Side-chain replacements in a minibinder against ribosomal protein uL10

A phenylalanine, large and aromatic between a lysine and a valine, stood out near the C-terminus of the target, large ribosomal subunit protein uL10 from Alcanivorax borkumensis. All structures and outcomes here were computed, not measured.

Target sequence: MPLNLEDKRAIVASVNAVAAEALSAVVADYRGLTVSQMTELRSKARETGVYLKVVRNTLAKFAVKDTEFECLNDALVGPTVLAFSKDDPGAAARLIKDFAKDHDALEVKALAVGGVTYGAQDIDVLAKLPTRDEAISQLMSVMQAPVAKFVRTLNEVPGKFVRTVAAVKDQKQSAA

Starting 73-residue binder: SEEMRKLARKRQEYFEFMEPDYRKQARKSPKYYDILMMYLEIFLILLIALEGPDSPKTRKYMKMYRELEREFQ

The two are predicted to dock like this:
């Protein structure tokens, strides 16, 4: 169906709202993906909390205007899909990287973090960023109980650190 | 331990990747500050566990943590 002006404004408004709140973005070329593969990608995006949208480049450029993702304008060429991370800065990068491993047709074009564009080669670093829960879990797996007591005796350690270390200790005690 | 050292190196890499960009943006939105500080916090806890609270590296990043707190209160 051809888009009328009202539909175009709604798309721009929707993408702009997400772009204003997002922590990072990935732009990928989806040329060569089948409809089935694109449906699978959209499903995985929903599972991981990633906003995924195929948008005409002219509309996408309007949508990211006056956001930190305006830096992506030069990457918005050809058949592109936008993926935004809202709460987890690595979510979109993980989604796109993992999908591209199984489907060569999906090609990362650019990343945007904090108003700066990065090339496809930096996707591994962004994709490996843990969530807070993952970071705490990884800390728990390597941390020894004496560390919690040691950190709590520091005069200048923020109370936040004390609470984080206490949470790790409590989880280890519960698991024992 | 070696696993702890590996994790600390990864956390340093994550923080250093994020810090320049998110620090600039934190002036506009608290979401960037919260994420930046989360990564720095986890890195510092590991660093204290590995090298102690008074090592040169621990003091460097603890100073940075306190500077960021003051900047974005």
């Amino acid at each position: 169906m051809p888009l009328n002006l009202e539909d175009k404004r709604a798309i721009v408004a929707s993408v702009n709202a997400v772009a204003a709140e997002a922590l990072s973005a990935v732009v990928a070329d989806y040329r060569g993906l089948t409809v089935s593969q694109m449906t699978e990608l959209r499903s995985k995006a929903r599972e991981t909390g990633v906003y995924l949208k195929v948008v005409r480049n002219t509309l996408a450029k309007f949508a990211v205007k006056d956001t930190e993702f305006e830096c992506l304008n030069d990457a918005l060429v050809g058949p592109t899909v936008l993926a935004f991370s809202k709460d987890d800065p690595g979510a979109a990068a993980r989604l796109i990287k993992d999908f591209a491993k199984d489907h060569d047709a999906l090609e990362v074009k650019a990343l945007a973090v904090g108003g700066v564009t990065y090339g496809a080669q930096d996707i591994d670093v962004l994709a490996k960023l843990p969530t807070r829960d993952e970071a705490i879990s990884q800390l728990m797996s390597v941390m020894q109980a004496p560390v919690a007591k040691f950190v709590r005796t520091l005069n200048e350690v923020p109370g936040k650190f004390v609470r984080t270390v206490a949470a790790v200790k409590d989880q280890k005690q519960s698991a024992a | 331990s070696e696993e702890m050292r590996k994790l600390a190196r990864k956390r340093q890499e994550y923080f250093e990747f994020m810090e320049p960009d998110y620090r600039k943006q934190a002036r506009k939105s608290p979401k960037y500050y919260d994420i930046l500080m989360m990564y720095l916090e986890i890195f510092l806890i590991l660093l204290i566990a590995l090298e102690g609270p008074d090592s040169p590296k621990t003091r460097k990043y603890m100073k940075m943590y306190r500077e960021l707190e003051r900047e974005f209160q």

Each mutant was built on the baseline, the best design so far. The first baseline, the starting binder, had no reliable placement on the target.

Scored tyrosine in place of both Met4 and Leu7 in helix 1, with phenylalanine in place of Arg66 in helix 3. Predicted verdict: loss. The binder still lacked a dependable pose, so no contacts could explain it.

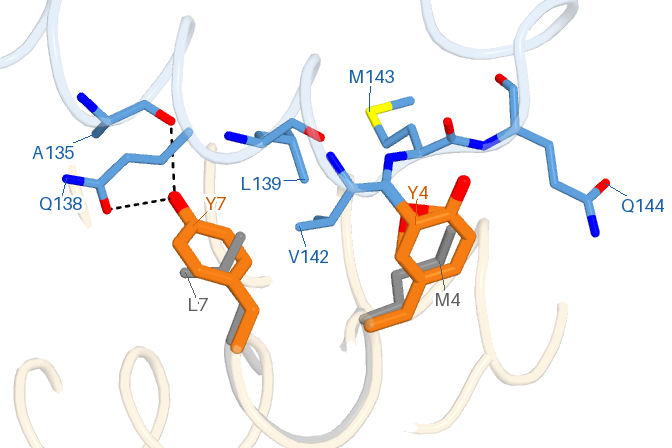
Tyrosines in place of binder Met4 and Leu7 near target Gln138, Val142 and Met143, with old side chains gray, new ones orange and target residues blue. Throughout, dashed lines are the polar contacts of just the one model drawn; the discussion ignores those that don't recur across predictions.

Aspartate in place of Met38, with glutamate in place of Arg66, appeared inconsequential for predicted binding. Asp38, in helix 2, formed salt bridges with target Arg132 and Arg163, while Glu66 grazed target Lys160. Matching charges brought no clear advantage, and neither replacement was kept.

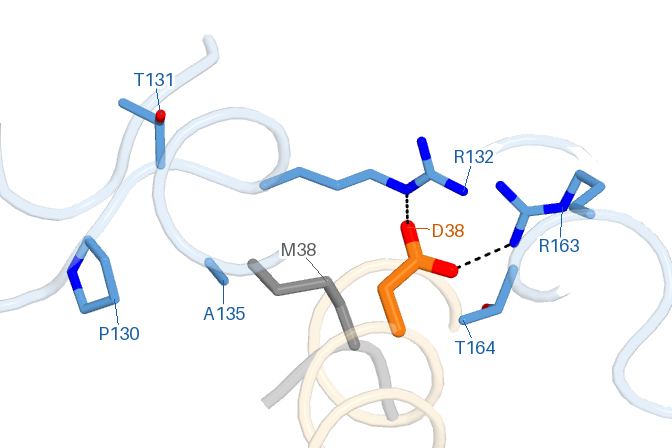
Aspartate in place of binder Met38, with target Arg132 and Arg163.

Versus the baseline, valine in place of Lys31 with asparagine in place of Arg66 was predicted to bind worse. These changes in helices 2 and 3 left the placement uncertain and the loss unexplained.

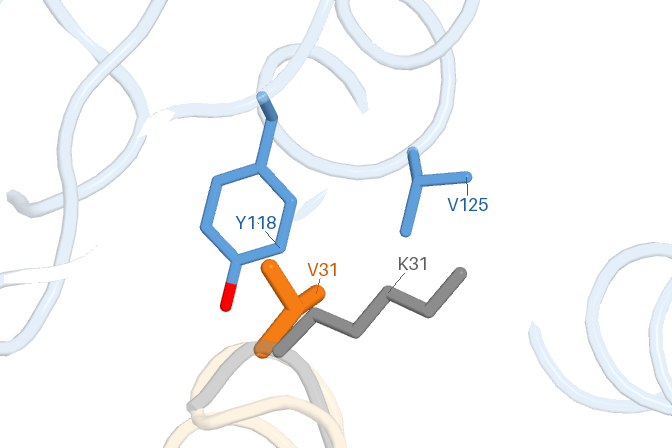
Valine in place of binder Lys31 near target Tyr118 and Val125, with the old binder overlaid on the new pose.

Modelled binding with threonine in place of Asp21 was roughly preserved. The threonine, in helix 1, rested against target Gly114, but the baseline stood.

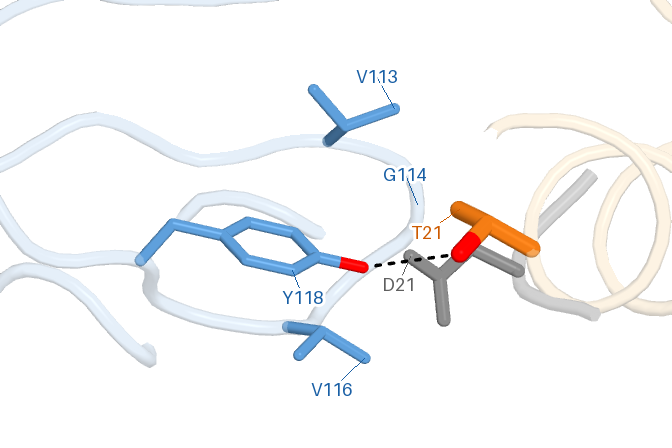
Threonine in place of binder Asp21, with target Val113, Gly114 and Val116.

Entry — glycine in place of Met38, phenylalanine in place of Gly52 and leucine in place of Pro53: a predicted regression. No trustworthy pose emerged. Putting glycine into a helix while stripping a loop of its glycine and proline may have strained the fold.

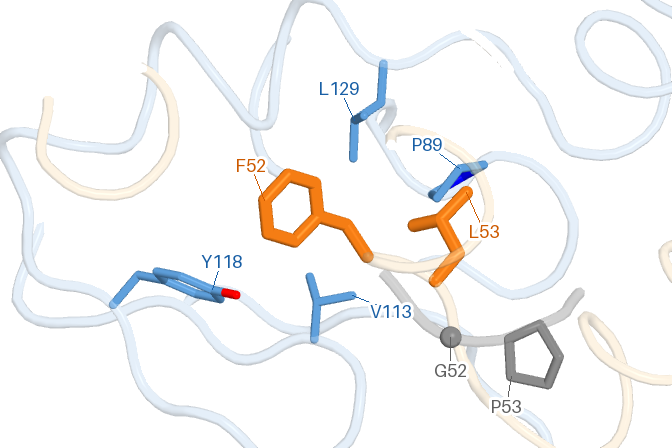
Phenylalanine and leucine in place of binder Gly52 and Pro53, overlaid on the new pose near target Pro89, Tyr118 and Leu129.

The mutant with methionine in place of Gln25 showed improved predicted binding and became the baseline. From a binder loop, Met25 lay across target Val113, Gly114, Val116 and Tyr118. A flexible nonpolar chain probably suited this hydrophobic patch better than an amide did.

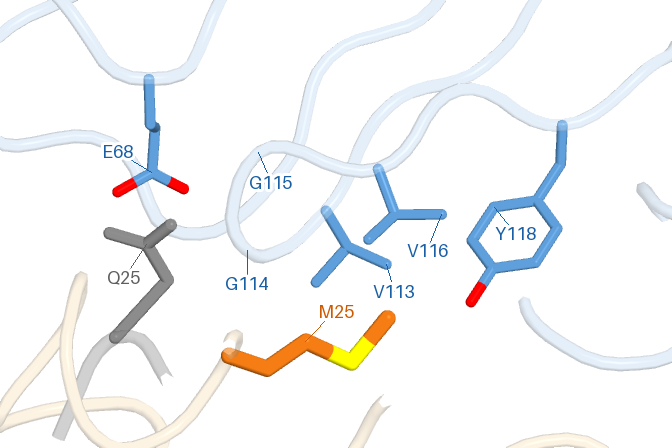
Methionine in place of binder Gln25, with target Val113, Gly114, Val116 and Tyr118.

Scored serine in place of Glu13, aspartate in place of Glu41 and arginine in place of Met62. Predicted verdict: a large loss. The binder no longer had a defined pose. Glu41, in helix 2, had packed against target Phe161, paired with target Arg163 and hydrogen-bonded to target Thr164. Met62, in helix 3, had touched target Val157, whereas Glu13 had no regular partner. Aspartate may have been too short, or arginine too polar beside a valine, but the effects were not separated.

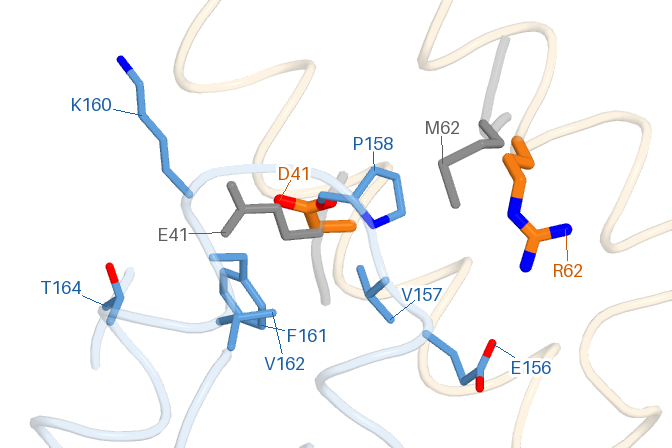
Aspartate and arginine in place of binder Glu41 and Met62, with target Val157, Phe161 and Thr164.

Asparagine in place of Met25, with tyrosine in place of both Met37 and Gln73, appeared detrimental to predicted binding. Asn25 only brushed target Gly114, consistent with a short amide covering the patch poorly. Neither tyrosine found a lasting partner, whereas Met37 had leaned on target Arg163 and Gln73 had grazed target Lys160. The baseline kept Met25.

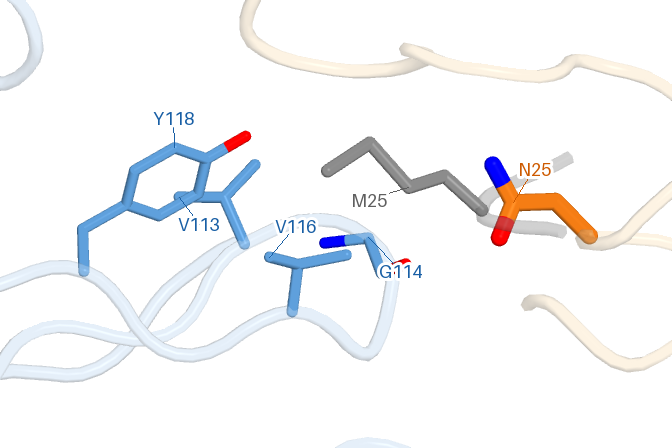
Asparagine in place of binder Met25, with target Val113, Gly114, Val116 and Tyr118.

Versus the baseline, phenylalanine in place of Tyr32 with threonine in place of Ala49 was predicted to bind better. Both helix 2 replacements were carried forward. The pose shifted, and binder position 32 moved from target Val113 to target Val125 and Leu126, plausible neighbours for a ring without a hydroxyl. Position 49 traded target Met143 for packing against target Val142 and a hydrogen bond to target Thr153. Binder Lys10 also gained a salt bridge with target Glu134. Neither replacement could be credited alone.

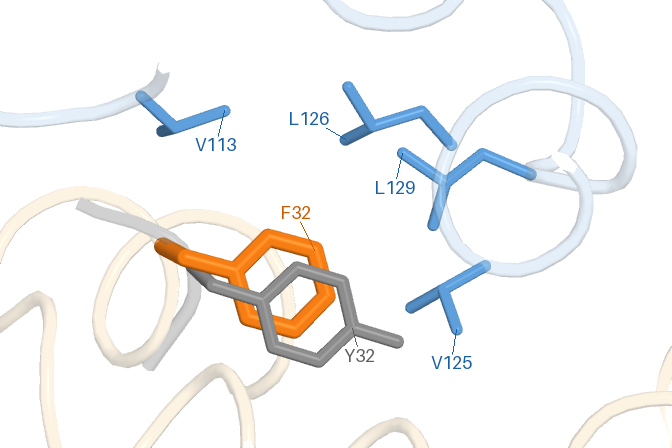
Phenylalanine in place of binder Tyr32, overlaid on the new pose near target Val113, Val125 and Leu126.

Modelled binding with threonine in place of Asp21 was impaired on this baseline, and the mutant was dropped. Asp21 had touched target Val125, whereas Thr21 met target Val116 in a shifted pose. Helix 2 gained packing, but binder Lys10 lost its salt bridge and binder Arg11 left target Pro130. The same replacement had been neutral earlier, so its effect seemed to depend on its surroundings.

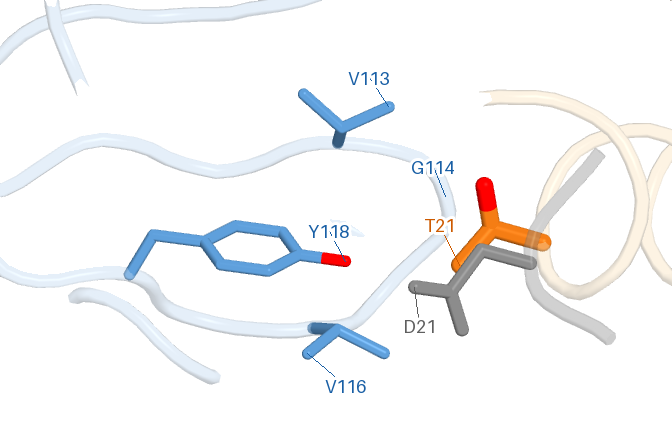
Threonine in place of binder Asp21, overlaid on the new pose near target Val116 and Tyr118.

Entry — leucine in place of Tyr22, alanine in place of Ser29 and lysine in place of Ile48: a large predicted regression. The placement became unreliable. Ser29, in a loop, had hydrogen-bonded to the backbone of target Val113, and Ile48, in helix 2, had covered target Thr153 and Val157. Tyr22 had only skimmed target Val125. Losing the serine hydroxyl or putting charge into a nonpolar contact could each have contributed.

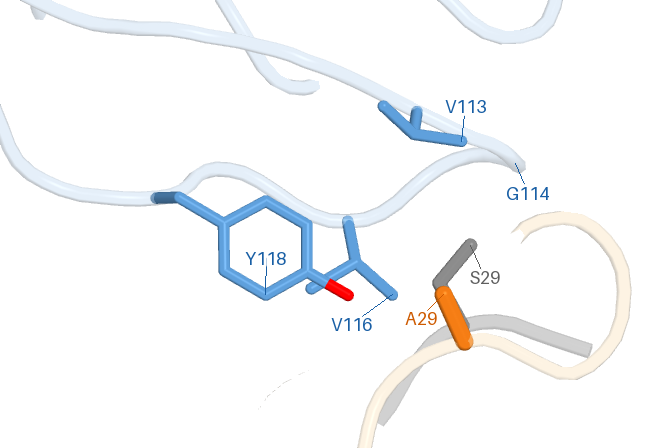
Alanine in place of binder Ser29, with target Val113 and Val116.

The mutant with lysine in place of Ala26 showed improved predicted binding and was kept. Neither side chain at this loop position held a target contact, so there was no direct explanation. The pose moved, bringing binder Leu7, Tyr14 and Phe17 onto target Val142, Pro130 and Tyr118, respectively, while binder Lys10 lost its salt bridge.

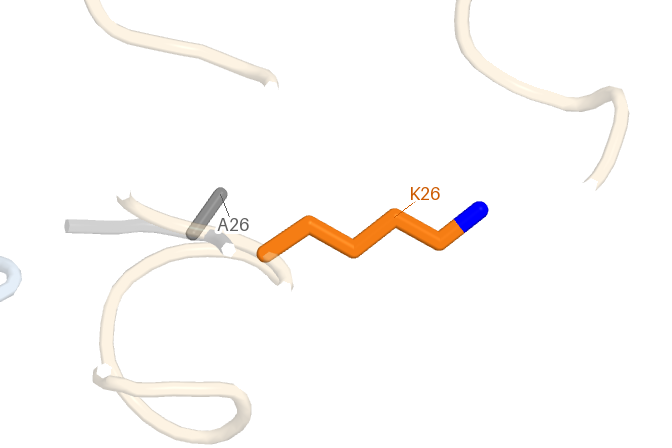
Lysine in place of binder Ala26, overlaid on the new pose, with no target residue near enough to draw.

Scored phenylalanine in place of both Arg11 and Ile35, with threonine in place of Asp21. Predicted verdict: gain, and all three were retained. In helix 1, position 11 exchanged a hydrogen bond to target Gln138 for packing against target Pro130 and Ala135. In helix 2, Phe35 kept the isoleucine's contact with target Leu23 and also reached target Asp87, Asp88, Pro89 and Thr131. Position 21 moved from target Val116 to Val113, keeping its hydrogen bond to target Tyr118. Since threonine alone had never helped, the broad rings seemed the likelier cause, though neither was isolated.

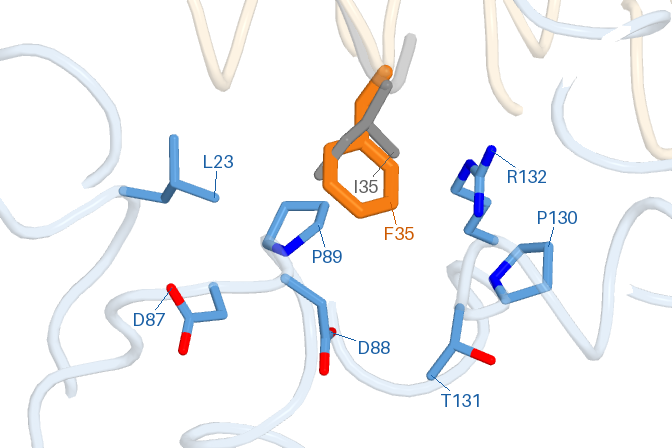
Phenylalanine in place of binder Ile35, with target Leu23, Asp87, Asp88, Pro89 and Thr131.

Tryptophan in place of Tyr39, arginine in place of Tyr65 and glutamine in place of Arg66 appeared inconsequential for predicted binding and were not kept. In helix 2, Trp39 retained target Leu129 and reached target Pro89, but lacked the tyrosine's hydrogen bond to the backbone of target Pro130. In helix 3, Arg65 gave up target Phe161 for glancing contacts, and position 66 stayed unengaged. New packing by binder Met18 may have offset the losses.

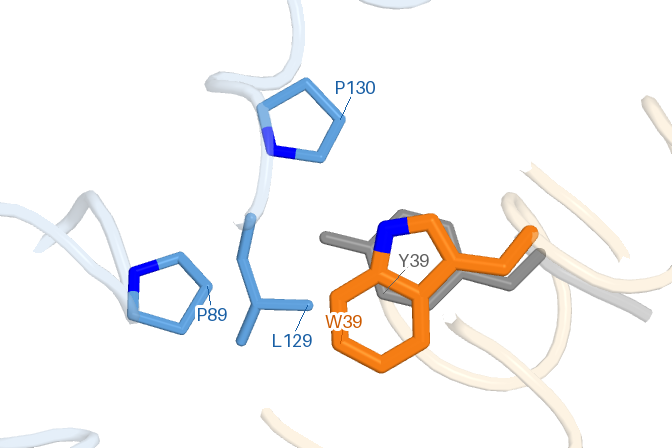
Tryptophan in place of binder Tyr39, with target Pro89, Leu129 and Pro130.

Versus the baseline, serine in place of Pro20, phenylalanine in place of Tyr33 and alanine in place of Thr49 were together predicted to bind better, and were kept. Binder positions 20 and 33 had no persistent contacts before or after. Thr49 had by now only grazed target Met143 and Thr153, and Ala49 grazed just the methionine. These contacts explained little, though removing proline may have steadied helix 1, where neighbouring Thr21 gained target Val116.

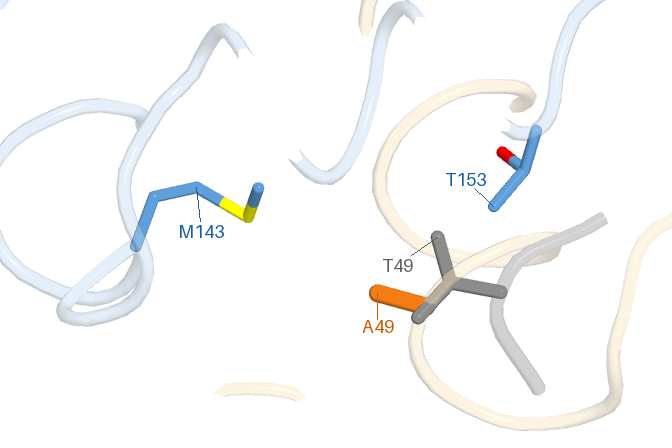
Alanine in place of binder Thr49, with target Met143 and Thr153.

This last mutant was the best overall, with a confidently modelled interface and far better predicted binding than the start.

Final sequence: SEEMRKLARKFQEYFEFMESTYRKMKRKSPKFFDFLMMYLEIFLILLIALEGPDSPKTRKYMKMYRELEREFQ

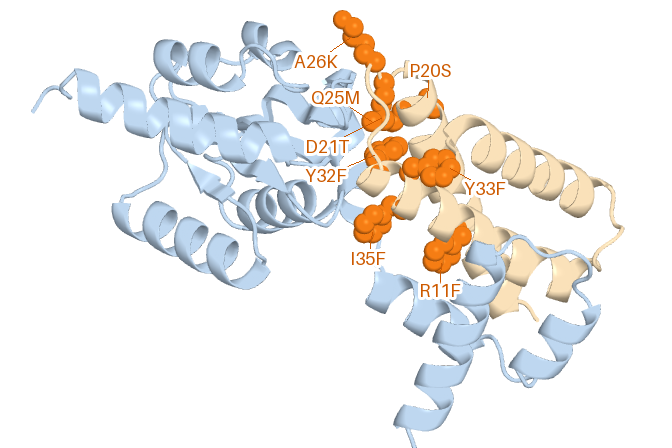
The final complex, with the target pale blue, the binder pale orange and side chains that differ from the start as orange spheres.

The predictions favored a broad, mostly nonpolar face on binder helices 1 and 2. Aromatic rings at binder positions 11, 14, 17 and 39 gathered around target Leu129 and Pro130, while phenylalanines at 32 and 35 met target Val113 and the target loop around Pro89, respectively. Binder Met4 and Leu7 covered target Val142, and aliphatic chains at binder positions 42, 45 and 46 covered target Leu139. Binder Glu41, Leu44, Ile45 and Tyr65 surrounded target Phe161. Hydrogen bonds ran from binder Thr21, Lys31, Tyr39 and Glu41 to target Tyr118, Lys86, Pro130 and Thr164, respectively. In the binder loop, methionine at 25 and lysine at 26 were each favored as single replacements.

On the weaker evidence of combined replacements, the predictions argued against shortening binder Glu41, removing the hydroxyl of binder Ser29, or placing a short amide at binder position 25, glycine at 38 or positive charge at 48 or 62.